# Editing a nanobody against chromophore lyase CpcS/CpeS

The target is the chromophore lyase CpcS/CpeS from Cyanophyceae.

Target sequence: MSDTPAFPPEEIGAFLRFCAGEWMSLRSEFALGEAEAAGHEAGEGDEWHSSERGELVVTFLEPAAGHGPGGLRVGPRNSPQRELHFSSDGRFSSGAAGTPAEATLLEGEWELWPDGSLELRLQQEGREVRERIWFTKPNLRLRSTVERQGDGSPERASFSSEIRRVSRPAAGS

Starting nanobody, numbered sequentially rather than by an antibody scheme: QLQLVESGGGLVQAGGSMRLSCAASRNIRFLTMGWHRQAPGKQRELVAKIYKTSTDYADSVKGRFTISRDNTKNTVYLQMNSLKVEDTAVYYCAALDPAEMLYYWGQGTQVTVSS

The predicted pose of the binder on its target:
Amino acid sequence: MSDTPAFPPEEIGAFLRFCAGEWMSLRSEFALGEAEAAGHEAGEGDEWHSSERGELVVTFLEPAAGHGPGGLRVGPRNSPQRELHFSSDGRFSSGAAGTPAEATLLEGEWELWPDGSLELRLQQEGREVRERIWFTKPNLRLRSTVERQGDGSPERASFSSEIRRVSRPAAGS
Amino acid sequence: QLQLVESGGGLVQAGGSMRLSCAASRNIRFLTMGWHRQAPGKQRELVAKIYKTSTDYADSVKGRFTISRDNTKNTVYLQMNSLKVEDTAVYYCAALDPAEMLYYWGQGTQVTVSS
């Protein structure tokens, strides 16, 4: 299965294949609901916003034994950080790339919404983290995260804007 | 890539105090930082966590342990007072990056509380 999926992706496997690539990423993070308490300890200065630029390499992982949607390996160039593995039943796992058994395997649920966005949801240590991923154009990917406390109040968010690096494959030339 | 290195563990008598440190390899401003512990034969459990100035503690350590951080040094601390034998465990520094849905873990530091 080497075909490029149609845009917009309409099923989870196609969505994951479309995520593969090399991306120029700009990520912003925001503190929510902590403005009054921010900067109180350890000389904290700015508390509500930060931005970070980098490259992100996303590799599609074929499903084990050919079953299921597959997965993604994600990280900076030459330094994969995490692997996501998706199941047809709406579940996924997230763990550190290439790591051993005890590595913290987070488990959650995924949903591909009719608007073409993929939602990932985990609950861990009394907190809920939601990530939404979508494409506005074939080469422009957006991601947002919101972390909520057990009472549902938002605590922290991030937003990433990612532009696909487009180049000719060296092996194909 | 985030690396976490714990220090400060060791042997202490019950009723004593100890401070653990966790040095991070990059900026921790937007990360949820925490301490977990794993006693022999038990699962790893959250002890304390901090995001900005918001903190949360396991019931078993409330009033005895204090988590804090120094963003200028990319360091998180766990001050442990009134230590009990049941606090004996390997203590791990952890960081959660929400955008990655991934915990980063240190190698752990042993805390042993003798009676």

All structures and outcomes here are computed predictions, plausible but untested by experiment.

## 1. A99Q

The starting binder cannot be placed reliably on the target, so Ala99 in its CDR3 has no assignable partners. What does A99Q do?

It is expected to enhance affinity greatly, and this variant becomes the incumbent. Gln99 hydrogen-bonds to target Glu29 and Thr145 and rests against Arg156. Its amide probably anchors the loop among polar strand residues that a methyl group cannot engage.

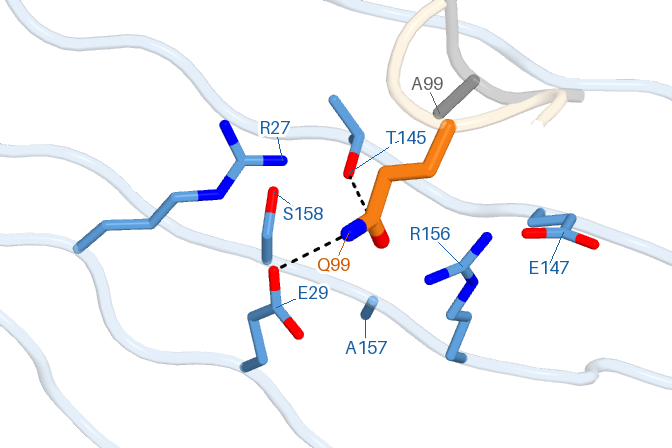
A99Q near target Glu29, Thr145 and Arg156, with the old binder overlaid on the new pose, the old side chain gray, the new one orange and target residues blue. Dashes in these pictures mark polar contacts in a single prediction; only those that persist from model to model count as bonds in the text.

## 2. F30M

In CDR1, Phe30 lies against target Ala31, Glu155 and Arg156, while its backbone bonds to Arg127. How does F30M fare?

A large reduction in affinity is expected, so Phe30 stays. Methionine keeps these contacts except Ala31. Elsewhere, binder Gln99 switches from target Glu29 to Arg27, and binder Glu100 loses its salt bridge to that arginine. A flexible chain may brace this patch less well than a flat ring.

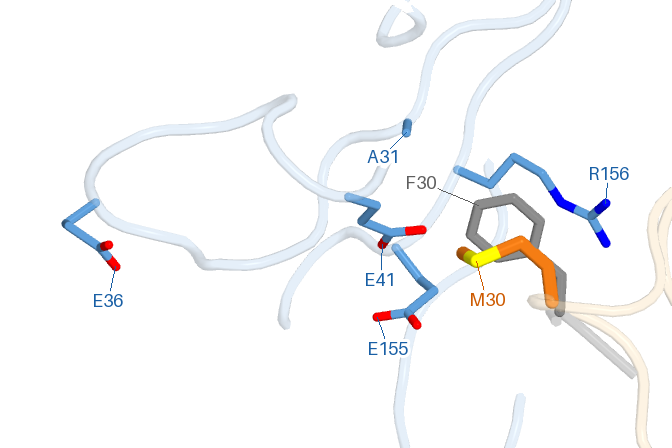
F30M beside target Ala31, Glu155 and Arg156.

## 3. D97E

Asp97 in CDR3 forms a salt bridge with target Arg156, close to the like-charged Glu147. What follows from D97E?

Affinity is expected to stay about the same, and the incumbent stands. Glu97 preserves the bridge but now approaches target Glu29, apparently exchanging one repulsion for another.

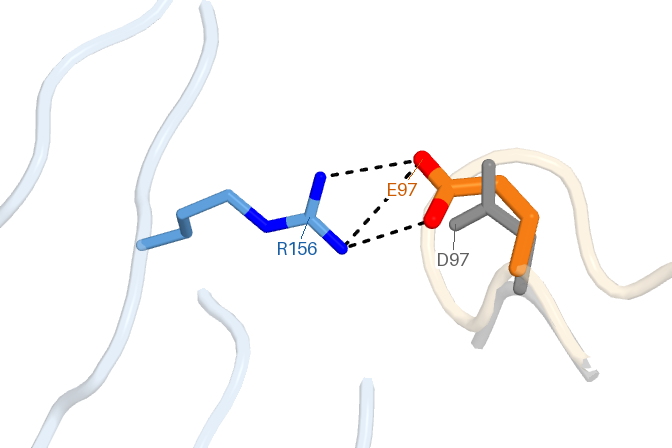
D97E beside target Arg156.

## 4. T32R

Thr32 in CDR1 hydrogen-bonds to target Arg127. What happens with T32R?

The edit is expected to reduce affinity and is dropped. Arg32 gains a salt bridge to target Glu147 but sits near the positive Arg127 and Arg156, and binder Leu96 loses contact with target Glu125. Repulsion and added bulk probably outweigh the new pairing.

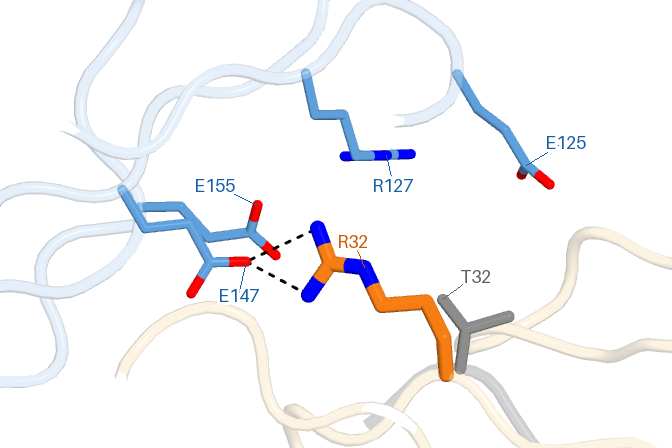
T32R among target Glu125, Arg127 and Glu147.

## 5. P98L

Pro98 in CDR3 touches target Arg127 and Glu147. How does P98L compare?

This variant is expected to enhance affinity and takes over as the incumbent. Leu98 keeps both partners and also reaches target Glu128 and Val129. The branched hydrophobic chain seems to cover the strand surface more fully, offsetting a lost backbone bond from binder Phe30 to target Arg127.

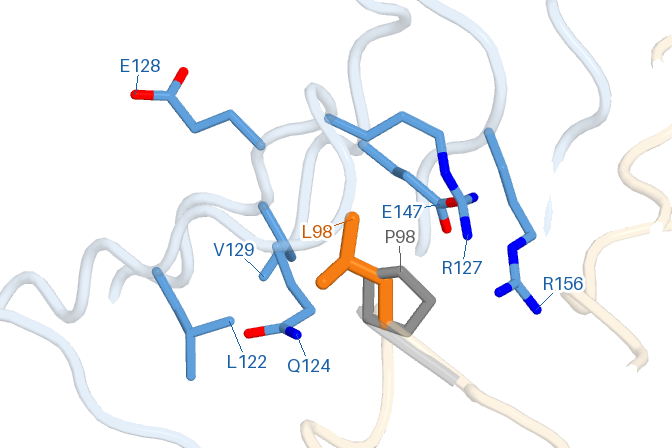
P98L with target Arg127, Glu128, Val129 and Glu147.

## 6. L98W

Binder Leu98 now sits against target Arg127, Glu128, Val129 and Glu147. What is the effect of L98W?

It is expected to reduce affinity sharply, so leucine remains. Trp98 adds target Leu122 and Gln124 while giving up Glu128. Next door, binder Gln99 trades its hydrogen bonds to target Glu29 and Thr145 for bonds to Ser158 and the Arg156 backbone. The indole may be too large to fit without disturbing the loop.

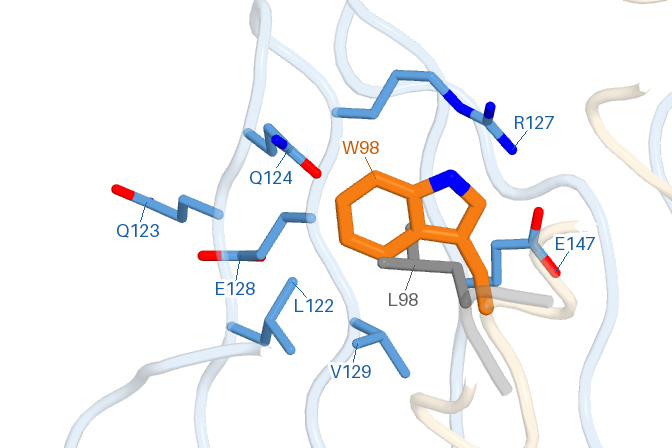
L98W with target Leu122, Gln124, Arg127 and Val129.

## 7. T32S and Y103I

Binder Thr32 bonds to target Arg127, and Tyr103 in CDR3 leans on target Thr104. What do T32S and Y103I do together?

The pair is expected to enhance affinity, and both edits enter the incumbent. Ser32 hydrogen-bonds to target Glu125, and Ile103 meets target Leu106. Binder Arg29 gains a bond to the target's Glu47 backbone, while binder Lys49 loses a salt bridge to target Glu125. A hydroxyl suits a carboxylate and isoleucine suits leucine, but neither edit can be credited alone.

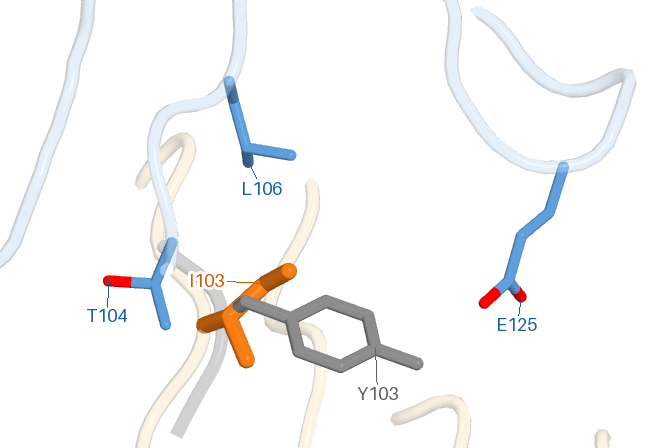
Y103I near target Thr104, Leu106 and Glu125.

## 8. L98K and L102W

In CDR3, Leu98 contacts target Arg127, Glu128, Val129 and Glu147, while Leu102 contacts target Arg82, Gly95 and Ala96. How does the variant with L98K and L102W fare?

A steep reduction in affinity is expected, and both leucines are retained. The variant has no dependable placement, so its contacts cannot be read. Lysine might be repelled by target Arg127, or tryptophan might crowd its site; either or both could be responsible.

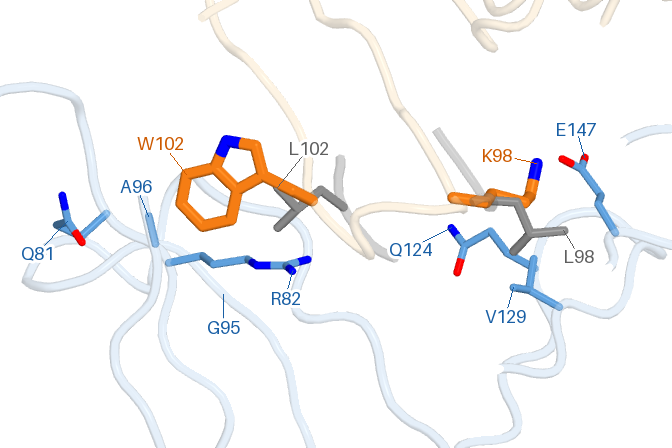
L98K and L102W with target Arg82, Gly95, Ala96, Val129 and Glu147.

## 9. Y51W

Tyr51 in CDR2 rests on target Arg127. What does Y51W bring?

Expected affinity is essentially unchanged, and tyrosine stays. Trp51 keeps that contact and adds target Glu155, while binder Arg29 loses its bond to target Glu47. Either ring appears to offer the target's arginine an adequate face.

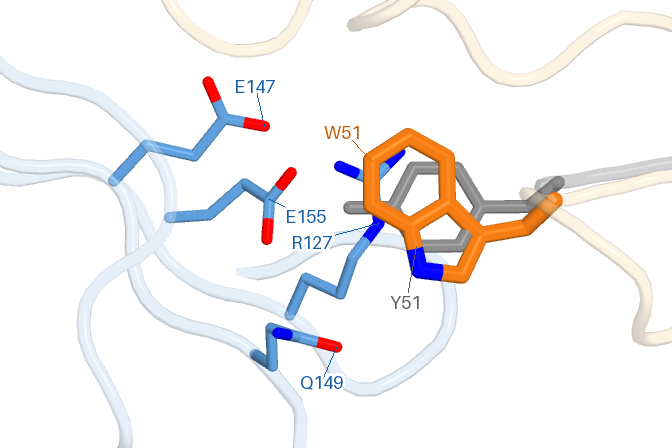
Y51W beside target Arg127 and Glu155.

## 10. F30Y

Binder Phe30 still touches target Ala31, Glu155 and Arg156. What comes of F30Y?

The edit is expected to leave affinity much as it is and is not adopted. Tyr30 holds target Glu155 and Arg156 but not Ala31. Methionine loses that same contact, which suggests that the ring matters more than touching the alanine.

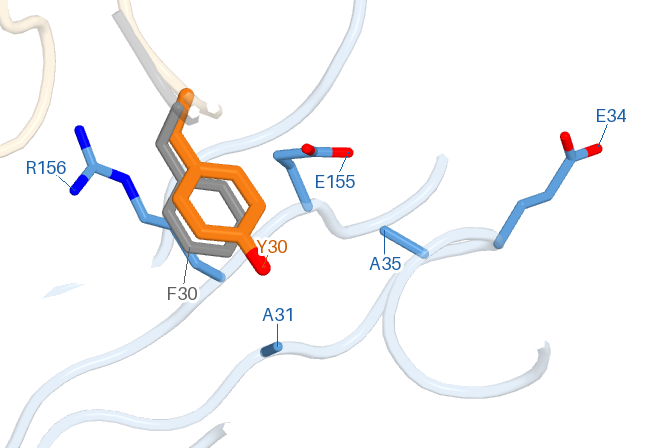
F30Y near target Ala31, Glu155 and Arg156.

## 11. F30H

With binder Phe30 on the same three target residues, how does F30H compare?

No appreciable change in affinity is expected, so the incumbent remains. His30 lies against target Ala31 and Arg156 and hydrogen-bonds to Glu155. Even a polar ring seems to serve, pointing to flat shape as the useful property.

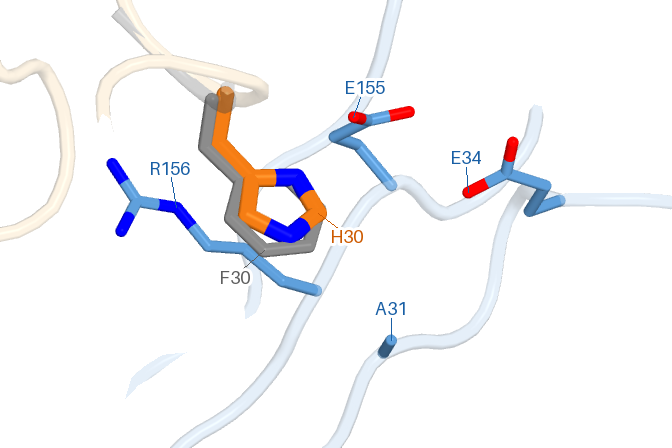
F30H near target Ala31, Glu155 and Arg156.

## 12. S32Y

Binder Ser32 hydrogen-bonds to target Glu125. What does S32Y do?

It is expected to reduce affinity, and serine is kept. Tyr32 presses against target Glu125 and Arg127 and bonds to the latter. Although some contacts form elsewhere, binder Leu96 and Leu98 lose target Glu125 and Glu128, respectively. As with arginine, a large residue here probably unsettles CDR3 packing.

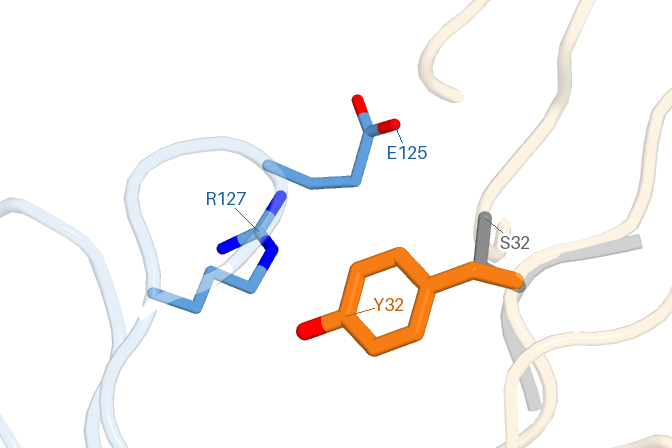
S32Y beside target Glu125 and Arg127.

## 13. D97Y

Binder Asp97 pairs with target Arg156. What follows from D97Y?

This edit is expected to reduce affinity greatly and is discarded. Tyr97 hydrogen-bonds to target Glu29, which binder Gln99 releases; the salt bridge disappears and the binder shifts. Since glutamate is tolerated, the missing negative charge is a likely cause, perhaps along with the ring's bulk.

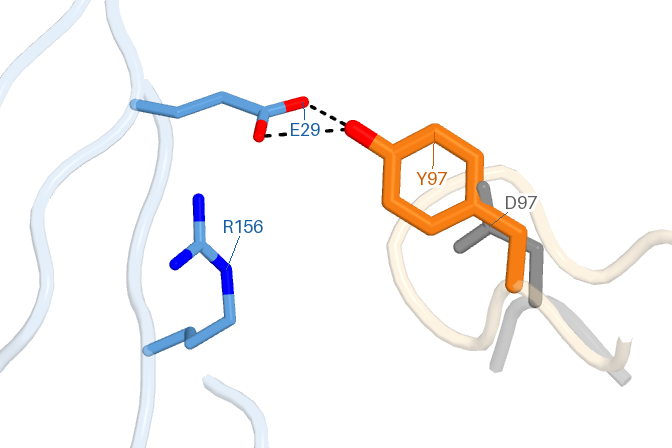
D97Y with target Glu29 and Arg156.

## 14. M101F

Met101 in CDR3 nestles against target Phe92, Leu122 and Val129, with its backbone bonded to Ser94. How does M101F fare?

Affinity is expected to hold roughly level, and methionine stays. Phe101 keeps the backbone bond and exchanges target Phe92 for Leu120 and Glu131. This largely hydrophobic site seems to accept either shape. Binder Gln99 again releases target Glu29, so that loss alone is unlikely to explain the earlier setbacks.

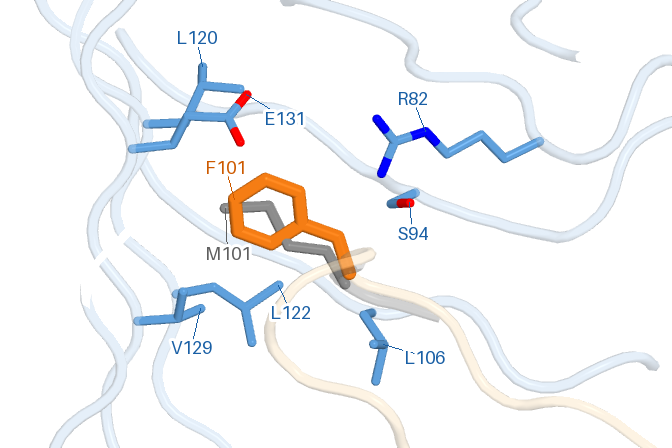
M101F among target Ser94, Leu120, Leu122, Val129 and Glu131.

## 15. R29K

Arg29 in CDR1 hydrogen-bonds to the backbone of target Glu47, in a loop. What is the effect of R29K?

About the same affinity is expected, and the incumbent is unchanged. Lys29 finds no lasting partner, suggesting that the arginine's bond contributes little.

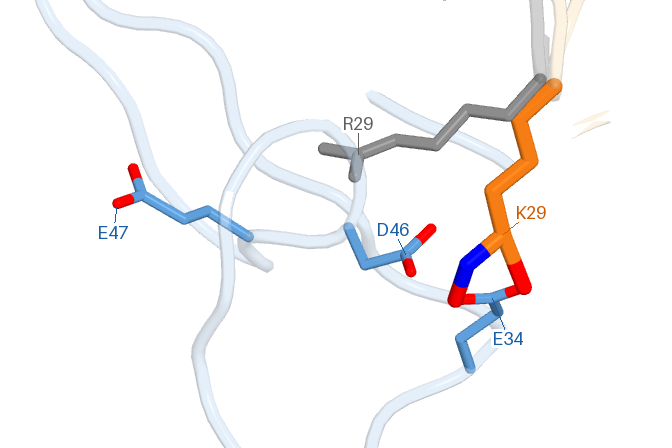
R29K near target Glu34, Asp46 and Glu47.

## What this target wants from a binder

The best design is variant 7, carrying T32S, P98L, A99Q and Y103I. Together these edits are expected to enhance affinity greatly over the start, with a confidently modelled interface.

Final sequence: QLQLVESGGGLVQAGGSMRLSCAASRNIRFLSMGWHRQAPGKQRELVAKIYKTSTDYADSVKGRFTISRDNTKNTVYLQMNSLKVEDTAVYYCAALDLQEMLIYWGQGTQVTVSS

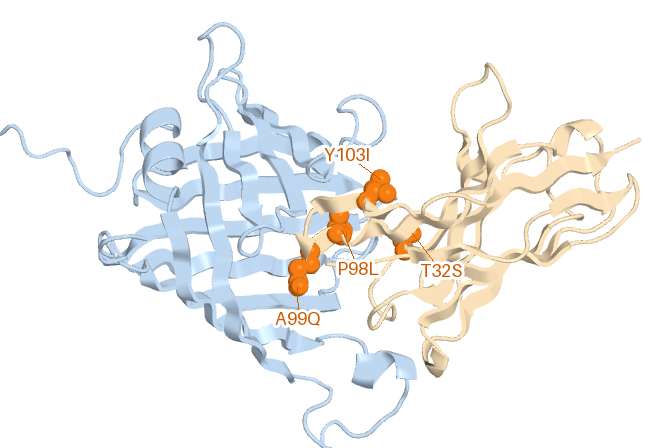
The final complex, with the target pale blue, the binder pale orange and side chains that differ from the start as orange spheres.

The predictions favor an interface carried by CDR3: an acid at binder position 97 facing target Arg156, leucine at 98 against target Val129 and its neighbors, and glutamine at 99 to hydrogen-bond with the polar strands. Methionine or phenylalanine suits 101, beside target Leu122. In CDR1, they favor an aromatic ring at 30 and a small hydroxyl side chain at 32, with serine there tested only alongside isoleucine at 103. Binder positions 29 and 51 tolerate conservative swaps.

They disfavor methionine at 30, bulky residues at 32, tyrosine at 97, tryptophan at 98, and lysine at 98 combined with tryptophan at 102.